# Reshaping a minibinder's interface with YfcL

The target was the YfcL protein of Gammaproteobacteria, possibly a single domain of it: MNMIQQYEEKLSCLIDQMVETASDDELFAGGYLRGHISLSAAECELNGIASIDVMKEAVDTSIAQAQSELTPADQLIVKDMWQQLQSRTSV

The starting design was a 72-residue helical minibinder: PSSAEQAKERILELVDLIKSEELKEELKDDLKEADEIVKEYEKAENKLEKLELMEELMDIFRHIREVVLENQ

In silico complex, binder last:
């Protein structure tokens, strides 16, 4: 398992742990964020990228491109969750 | 309305902007699957099941959005 795949799995496990006490809005944010993480990891692998920092930037870009789908409140929940996940998985 | 229902409504608005009936037909099964997943999400009581359903829903929405945007 390469570095990108290992990071994606770590993020996914943390999201699974957070949802045990999550509100409905946080469950939505968790699934939304996992989708963006999966897309960004796949794009990194297609491009031969192994940098975690580049993957994090791809996730940021992916969320930004899609955020008009979300209410302002949900945008904040997603961004806060993403920051929290990054903090808990710092290299 | 739930966040899932709100996101579905915004995706439906994007699809309604498509002029091509061929593209709408290509997305028909994806839209039907998305609607079914939203219904399953709202009925589910298990939080991990809800998370999995939401992830599936977001993957479908991402695909629909990509098709719509590539043909704008």
């Amino acid at each position: 398992m390469n570095m990108i795949q290992q990071y994606e799995e770590k993020l996914s496990c943390l999201i699974d742990q957070m949802v045990e006490t999550a509100s409905d809005d946080e469950l939505f944010a968790g699934g939304y964020l996992r989708g963006h993480i999966s897309l960004s990891a796949a794009e990194c692998e297609l491009n031969g990228i192994a940098s975690i920092d580049v993957m994090k930037e791809a996730v940021d870009t992916s969320i930004a491109q899609a955020q008009s789908e979300l209410t302002p409140a949900d945008q904040l929940i997603v961004k806060d969750m993403w920051q929290q996940l990054q903090s808990r998985t710092s290299v | 309305p739930s966040s899932a229902e709100q996101a579905k409504e915004r995706i439906l608005e994007l699809v309604d902007l498509i002029k091509s009936e061929e593209l709408k037909e290509e997305l028909k099964d994806d839209l039907k699957e998305a609607d079914e997943i939203v219904k399953e999400y709202e009925k589910a009581e298990n939080k991990l099941e809800k998370l999995e359903l939401m992830e599936e829903l977001m993957d479908i929405f991402r695909h629909i959005r990509e098709v719509v945007l590539e043909n704008q």

The site lay mostly on target helices, where Leu27, Phe28, Gly31 and Tyr32 formed a largely nonpolar patch, with Arg34 and Glu69 supplying charges nearby. The binder's third helix set Leu51, Met54 and Met58 against this surface, while its first helix reached target Phe28 and Glu69.

All structures and binding outcomes here came from computed models of the complex, not from measurements. Each step made replacements in the incumbent, the best binder so far, and was compared with it.

## The central patch and its charged borders

Step 1 changed serine 3 to leucine, lysine 47 to valine and methionine 54 to threonine. The variant underperformed in silico. Ser3 had hydrogen-bonded to target Asp25 and Asp74, Lys47 to the backbone of target Ala22, and Met54 had covered target Phe28 and Gly31. The variant could not be placed reliably, so lost hydrogen bonds and thinner packing were only possible explanations.

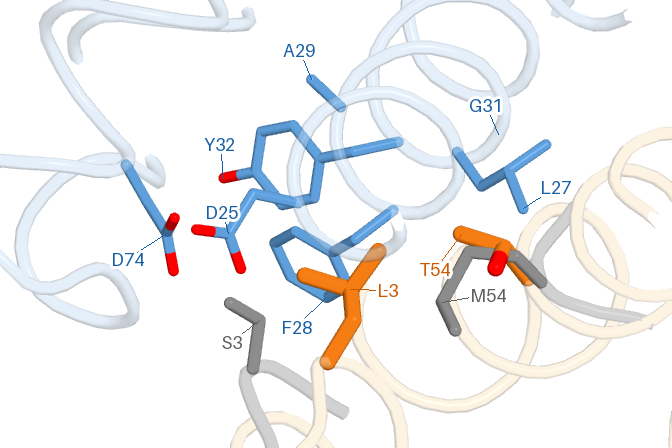
Serine 3 to leucine and methionine 54 to threonine, overlaid on the earlier complex near target Asp25, Phe28 and Asp74, with old side chains gray, new ones orange and target residues blue. Here and below, any dashes link polar atoms that lie close in one sampled model; the text goes by what most predictions agree on, which may be fewer bonds.

Step 2 took arginine 10 to valine, arginine 62 to tyrosine and arginine 65 to isoleucine, and predicted binding was reduced. Arg10 had rested against target Glu69, Arg65 had formed a salt bridge with it, and Arg62 had hydrogen-bonded to the backbone of target Gly35. The model was too uncertain to show what their successors did.

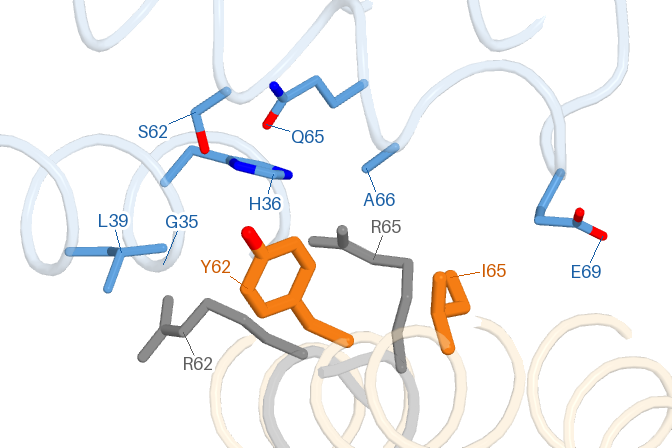
Arginine 62 to tyrosine and arginine 65 to isoleucine, with target Gly35, Leu39, Ala66 and Glu69.

In step 3, glutamine 6 to aspartate and glutamate 55 to tyrosine were disfavored by the calculation. Gln6 had only grazed target Thr71, but Glu55 had made a salt bridge with target Arg34. No dependable arrangement emerged, although a neutral tyrosine could not have preserved that charge pair.

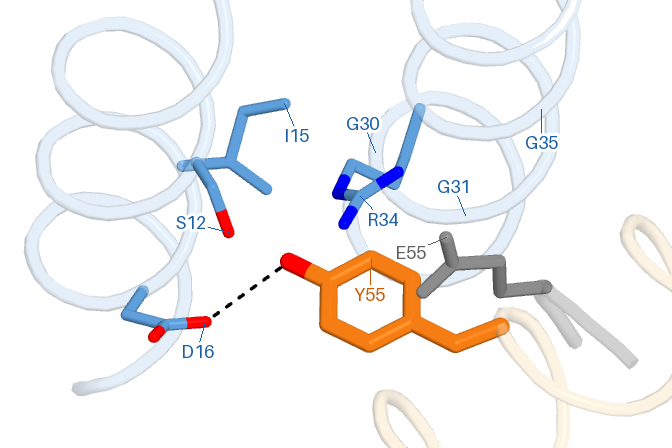
Glutamate 55 to tyrosine beside target Ile15, Gly31 and Arg34.

Step 4 combined methionine 54 to leucine with arginine 62 to isoleucine. This design ranked far better and became the incumbent. Leu54 kept methionine's contacts with target Phe28 and Gly31 and added Leu27. Ile62 gave up the hydrogen bond to target Gly35 and lay against His36 and Leu39.

Elsewhere, binder Leu51 gained target Leu27, and Ala4 took over from Ala7 against target Phe28, while hydrogen bonds to target Asp24 and Asp25 disappeared. Branched nonpolar side chains may have fitted more snugly, with less flexibility to lose on binding, but neither replacement was tested alone.

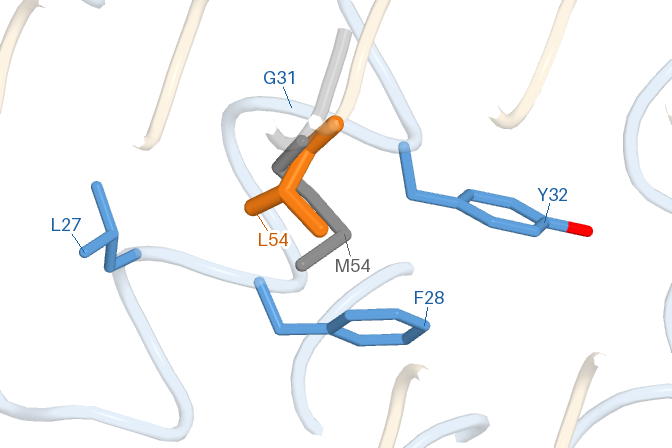
Methionine 54 to leucine among target Leu27, Phe28, Gly31 and Tyr32.

With alanine 4 to phenylalanine and isoleucine 62 to tyrosine, step 5 ranked far worse. Phe4 touched target Phe28, as alanine had. Tyr62 kept target Leu39 and gained a hydrogen bond to Glu43 but left His36, and binder Leu51 lost target Leu27. The larger rings may have disturbed the seating of the helices more than a new hydrogen bond could repay.

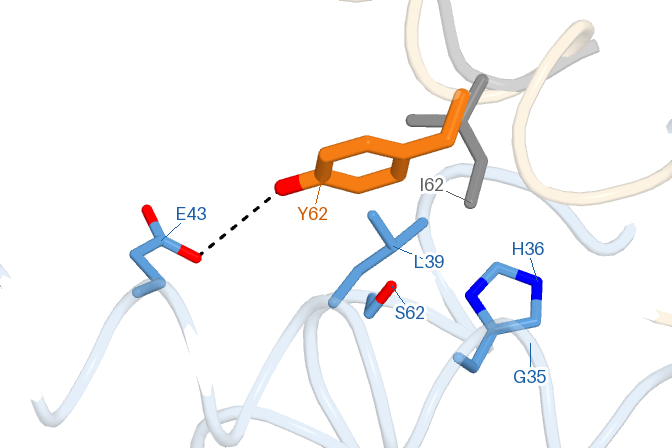
Isoleucine 62 to tyrosine near target His36, Leu39 and Glu43.

## Around target Glu69 and along the third helix

Step 6 changed arginine 10 to methionine, leucine 23 to valine and arginine 65 to phenylalanine. Predicted binding was greatly improved, and all three were carried forward. Whereas Arg10 had lain against target Glu69, Met10 reached Phe28 and Leu70. Phe65 surrendered the salt bridge to target Glu69 and settled against Gln65 and Ala66. Position 23, in the second helix, had no lasting target contact before or after.

The first helix also rearranged its contacts: Gln6 met target Phe28 and took over the hydrogen bond to target Asp74 from Ser3, which now bonded to the backbone of target Asp24. Burying more nonpolar surface plausibly outweighed the lost charge pair, though the gain belonged to the set as a whole.

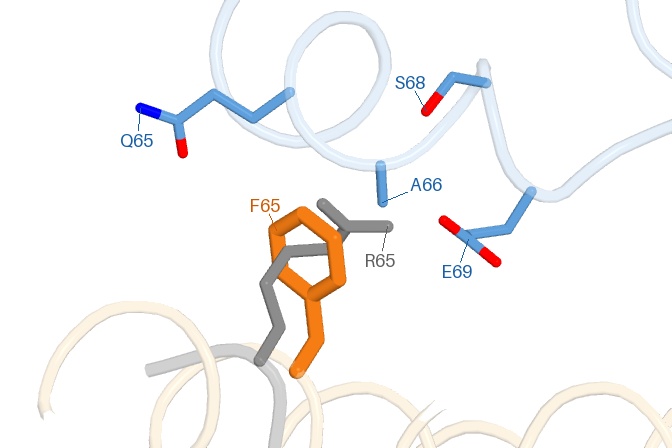
Arginine 65 to phenylalanine beside target Gln65, Ala66 and Glu69.

Step 7 introduced leucine 48 to histidine, phenylalanine 61 to histidine and phenylalanine 65 to tyrosine, a combination strongly disfavored by the calculation. His48 kept target Asp16 and added Val19 and Glu20. However, His61 traded packing against target Ala66 and Glu69 for a hydrogen bond to Glu69, and Tyr65 left target Gln65 and Ala66, merely brushing Glu69. Poorer coverage around target Ala66 was a likely cost.

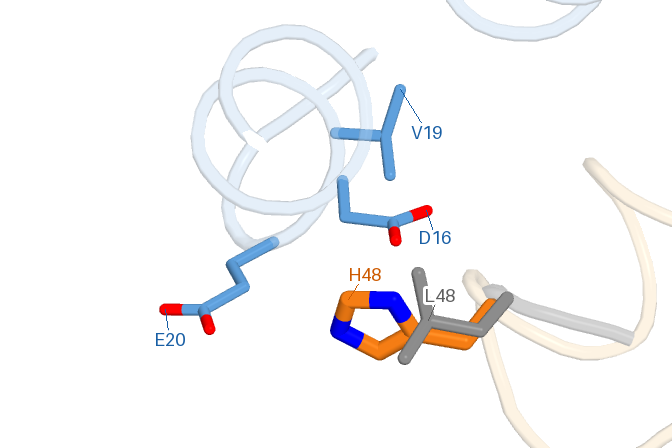
Leucine 48 to histidine with target Asp16, Val19 and Glu20.

Step 8 took glutamate 13 to asparagine, lysine 47 to valine and isoleucine 62 to tyrosine. Predicted binding was essentially unchanged, and the incumbent stayed. Asn13 removed a negative charge near target Glu69. Val47 met target Phe28 instead of Ala22 and Leu27, and Tyr62 hydrogen-bonded to target Ser38 instead of resting on Gly35 and His36. Because the whole binder sat differently, the tie said little about these replacements in the original arrangement.

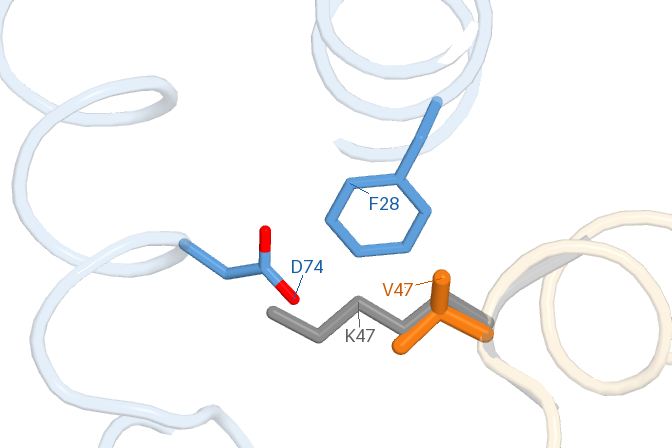
Lysine 47 to valine near target Phe28 and Asp74, with the old binder overlaid on the new arrangement.

## The side chains surrounding target Phe28

Step 9 made a single replacement, serine 3 to proline, which outperformed the incumbent in silico and was kept. Pro3 retained target Phe28 and lay against Asp24 in place of serine's hydrogen bond to that residue's backbone. Binder Lys50 loosened its contact with target Leu27. Proline is often well tolerated at the start of a helix, and its rigid ring may have offered a ready-shaped packing surface.

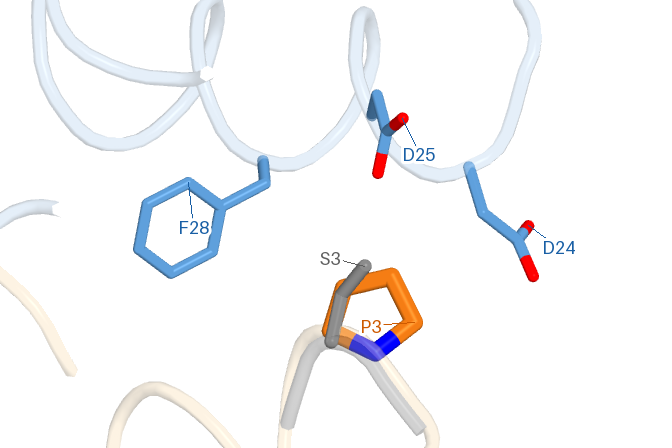
Serine 3 to proline beside target Asp24, Asp25 and Phe28.

In step 10, methionine 10 to arginine, glutamate 55 to tyrosine and methionine 58 to tyrosine sharply reduced predicted binding. Met10 had touched target Phe28 and Leu70, Glu55 had paired with target Arg34, and Met58 had fitted against target Phe28, Gly31 and Tyr32. The new complex was too uncertain to interpret, but a rigid ring may have been awkward where flexible Met58 had lain.

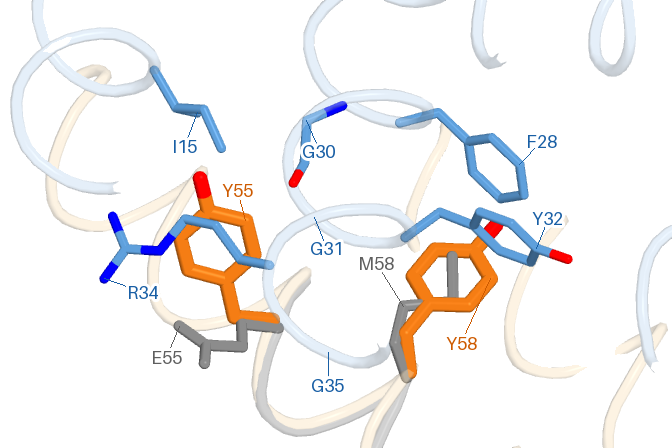
Methionine 58 to tyrosine and glutamate 55 to tyrosine, overlaid on the earlier complex near target Phe28, Gly31, Tyr32 and Arg34.

Step 11 returned proline 3 to serine and methionine 10 to arginine, and changed phenylalanine 61 to histidine. It ranked far worse. Pro3 and Met10 had both met target Phe28, and Phe61 had covered target Ala66 and Glu69. All three positions became more polar, which may have weakened the packing, but no trustworthy placement was found to confirm this.

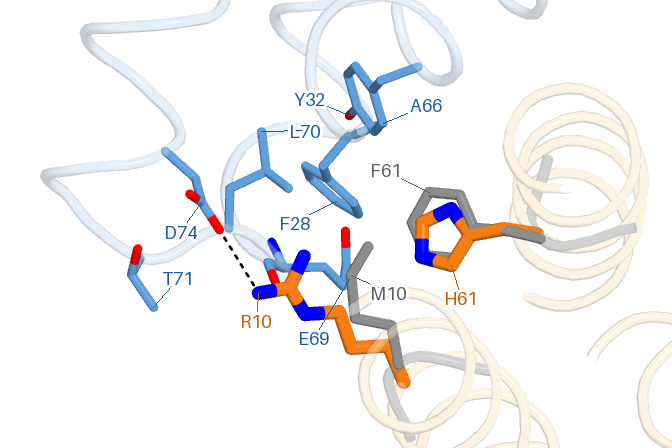
Methionine 10 to arginine and phenylalanine 61 to histidine, with target Phe28, Ala66, Glu69 and Leu70.

Step 12, lysine 47 to alanine with methionine 58 to arginine, underperformed by a wide margin in silico. Alanine's side chain could not reproduce lysine's hydrogen bond to target Ala22, and arginine brought a charge to a position facing target Phe28, Gly31 and Tyr32. Burying an unpaired charge is usually costly, though the uncertain model left this an inference.

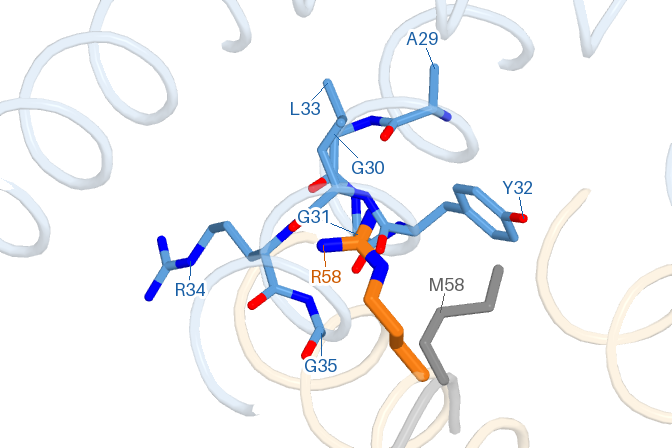
Methionine 58 to arginine, overlaid on the earlier complex near target Gly31, Tyr32 and Arg34.

## The rim of the interface

Step 13 changed glutamine 6 to arginine, leucine 14 to valine and lysine 47 to glutamate, and the design ranked worse. Arg6 kept target Phe28 and formed salt bridges with Asp25 and Asp74, while Val14, like leucine, touched target Glu69. Glu47 stayed against target Leu27 but lost the bond to Ala22, as expected for a carboxylate that cannot donate a hydrogen bond. The new salt bridges were evidently not enough to carry the set.

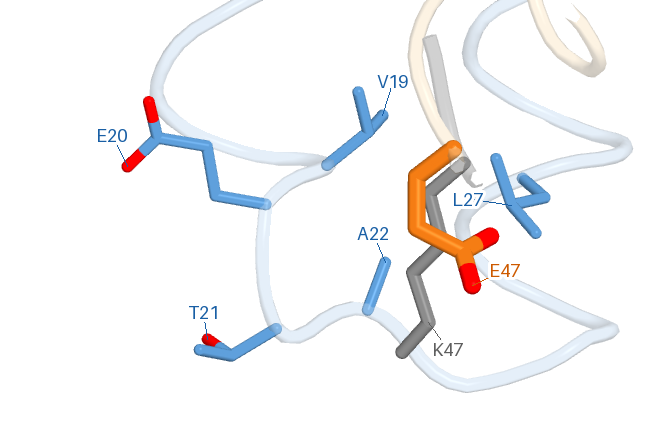
Lysine 47 to glutamate near target Glu20, Ala22 and Leu27.

Step 14 combined lysine 47 to glycine, phenylalanine 61 to arginine and glutamate 66 to alanine. The calculation strongly disfavored it. Arg61 gained a salt bridge to target Glu69, a hydrogen bond to His36 and contact with Tyr32, and the new alanine removed a negative charge near target Glu43. Yet Gly47 lost the bond to target Ala22, and binder Phe65 came away from target Gln65 and Ala66. These losses, or glycine's tendency to loosen helices, may have outweighed the better charge matching.

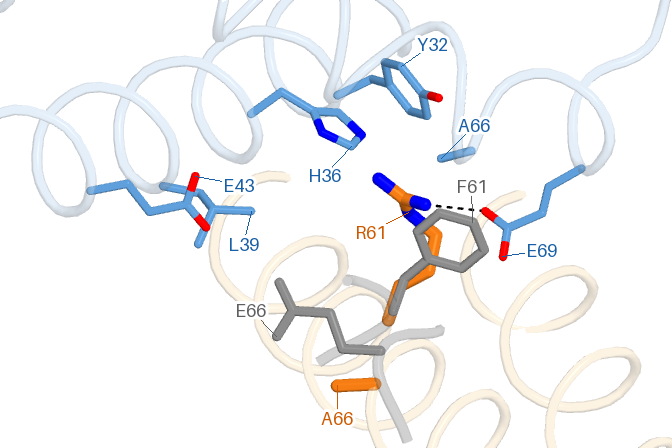
Phenylalanine 61 to arginine and glutamate 66 to alanine, with target Tyr32, His36, Glu43 and Glu69.

After alanine 7 to valine, leucine 14 to tyrosine and lysine 50 to arginine in step 15, predicted binding was much reduced. Val7 made fuller contact with target Phe28, Tyr14 remained against target Glu69, and Arg50 lost lysine's faint touch on target Leu27. Binder Phe61 also left target Ala66. These modest shifts did not readily explain so large a drop.

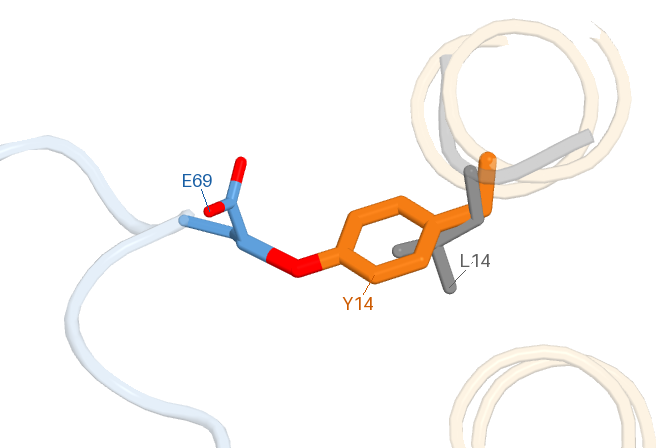
Leucine 14 to tyrosine beside target Glu69.

Step 16 paired proline 3 to alanine with methionine 10 to histidine and ranked far worse. Between them, the old side chains had covered target Asp24, Phe28 and Leu70. The new contacts could not be established, but a smaller alanine and a more polar histidine may have fitted that surface less well.

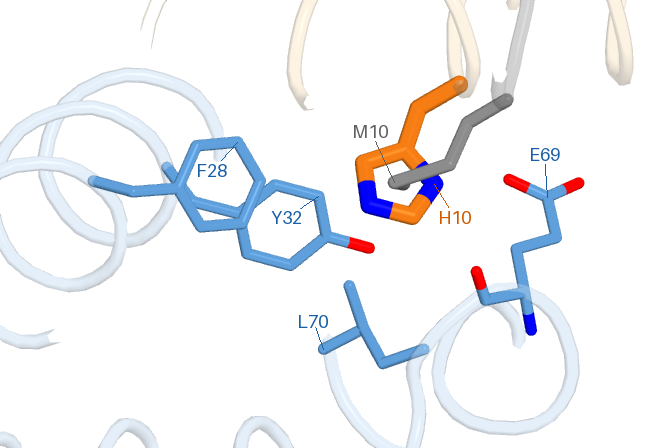
Methionine 10 to histidine among target Phe28, Tyr32, Glu69 and Leu70.

Step 17 took tyrosine 41 to leucine, lysine 47 to glutamine and glutamate 66 to aspartate. The variant underperformed in silico. Gln47 hydrogen-bonded to the backbones of target Val19 and Ala22 and leaned on Glu20 instead of Leu27. Leu41 lost tyrosine's glancing contact with target Asp24 and Leu27, and Asp66 no longer approached target Glu43. Binder Lys50, Leu51 and Leu54 gained packing, while Phe61 again left target Ala66. This mixture pointed to no clear cause.

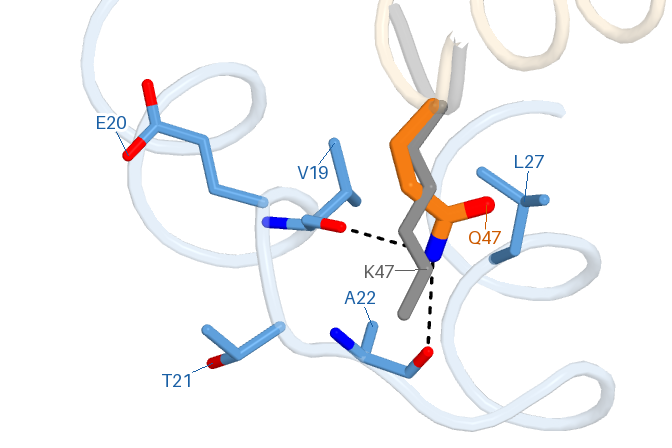
Lysine 47 to glutamine with target Val19, Glu20, Ala22 and Leu27.

Step 18 changed only phenylalanine 65 to histidine. It ranked about the same, so the incumbent was retained. Phe65 had spanned target Gln65, Ala66 and Glu69, whereas His65 touched only Ala66. A flat ring against that alanine may have been sufficient.

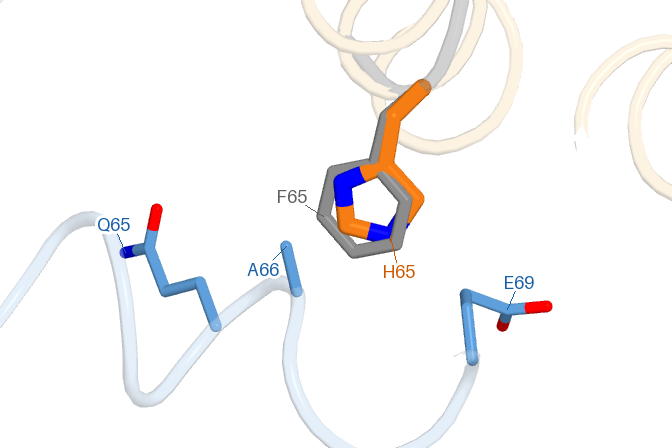
Phenylalanine 65 to histidine beside target Gln65, Ala66 and Glu69.

## The interface as a whole

The best design was the one from step 9, which ranked far better than the start and had a confidently predicted interface. It carried serine 3 to proline, arginine 10 to methionine, leucine 23 to valine, methionine 54 to leucine, arginine 62 to isoleucine and arginine 65 to phenylalanine.

Its sequence was: PSPAEQAKEMILELVDLIKSEEVKEELKDDLKEADEIVKEYEKAENKLEKLELLEELMDIFIHIFEVVLENQ

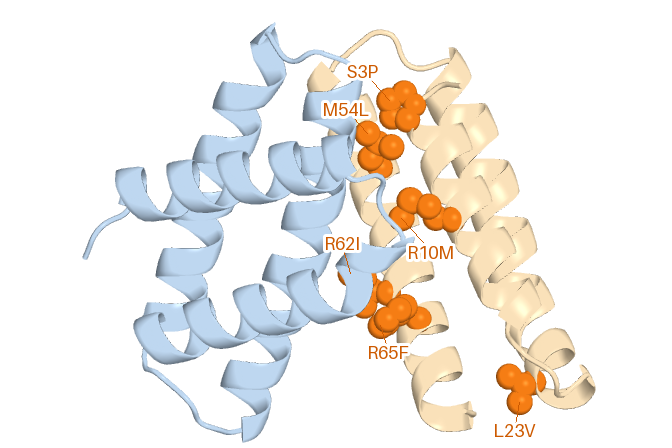
The whole final complex, with the target pale blue, the binder pale orange and side chains that differ from the start as orange spheres.

The predictions favored a binder that covered target Leu27, Phe28 and their surroundings with nonpolar side chains: Pro3 and Met10 from the first helix, and Leu51, Leu54 and Met58 from the third. Further along, they favored compact Ile62 against target Gly35 and His36, and Phe61 and Phe65 over target Ala66, with histidine serving about equally at binder position 65. Only proline's benefit was shown in isolation.

Around this core, the favored design kept Gln6 and Lys47 as hydrogen-bond donors to target Asp74 and Ala22, and acidic Glu55 opposite target Arg34. Judging from combined replacements, the predictions argued against charged or polar side chains at binder positions 10, 58 and 61, against tyrosine at 55, and against buying new hydrogen bonds or salt bridges at the expense of nonpolar packing.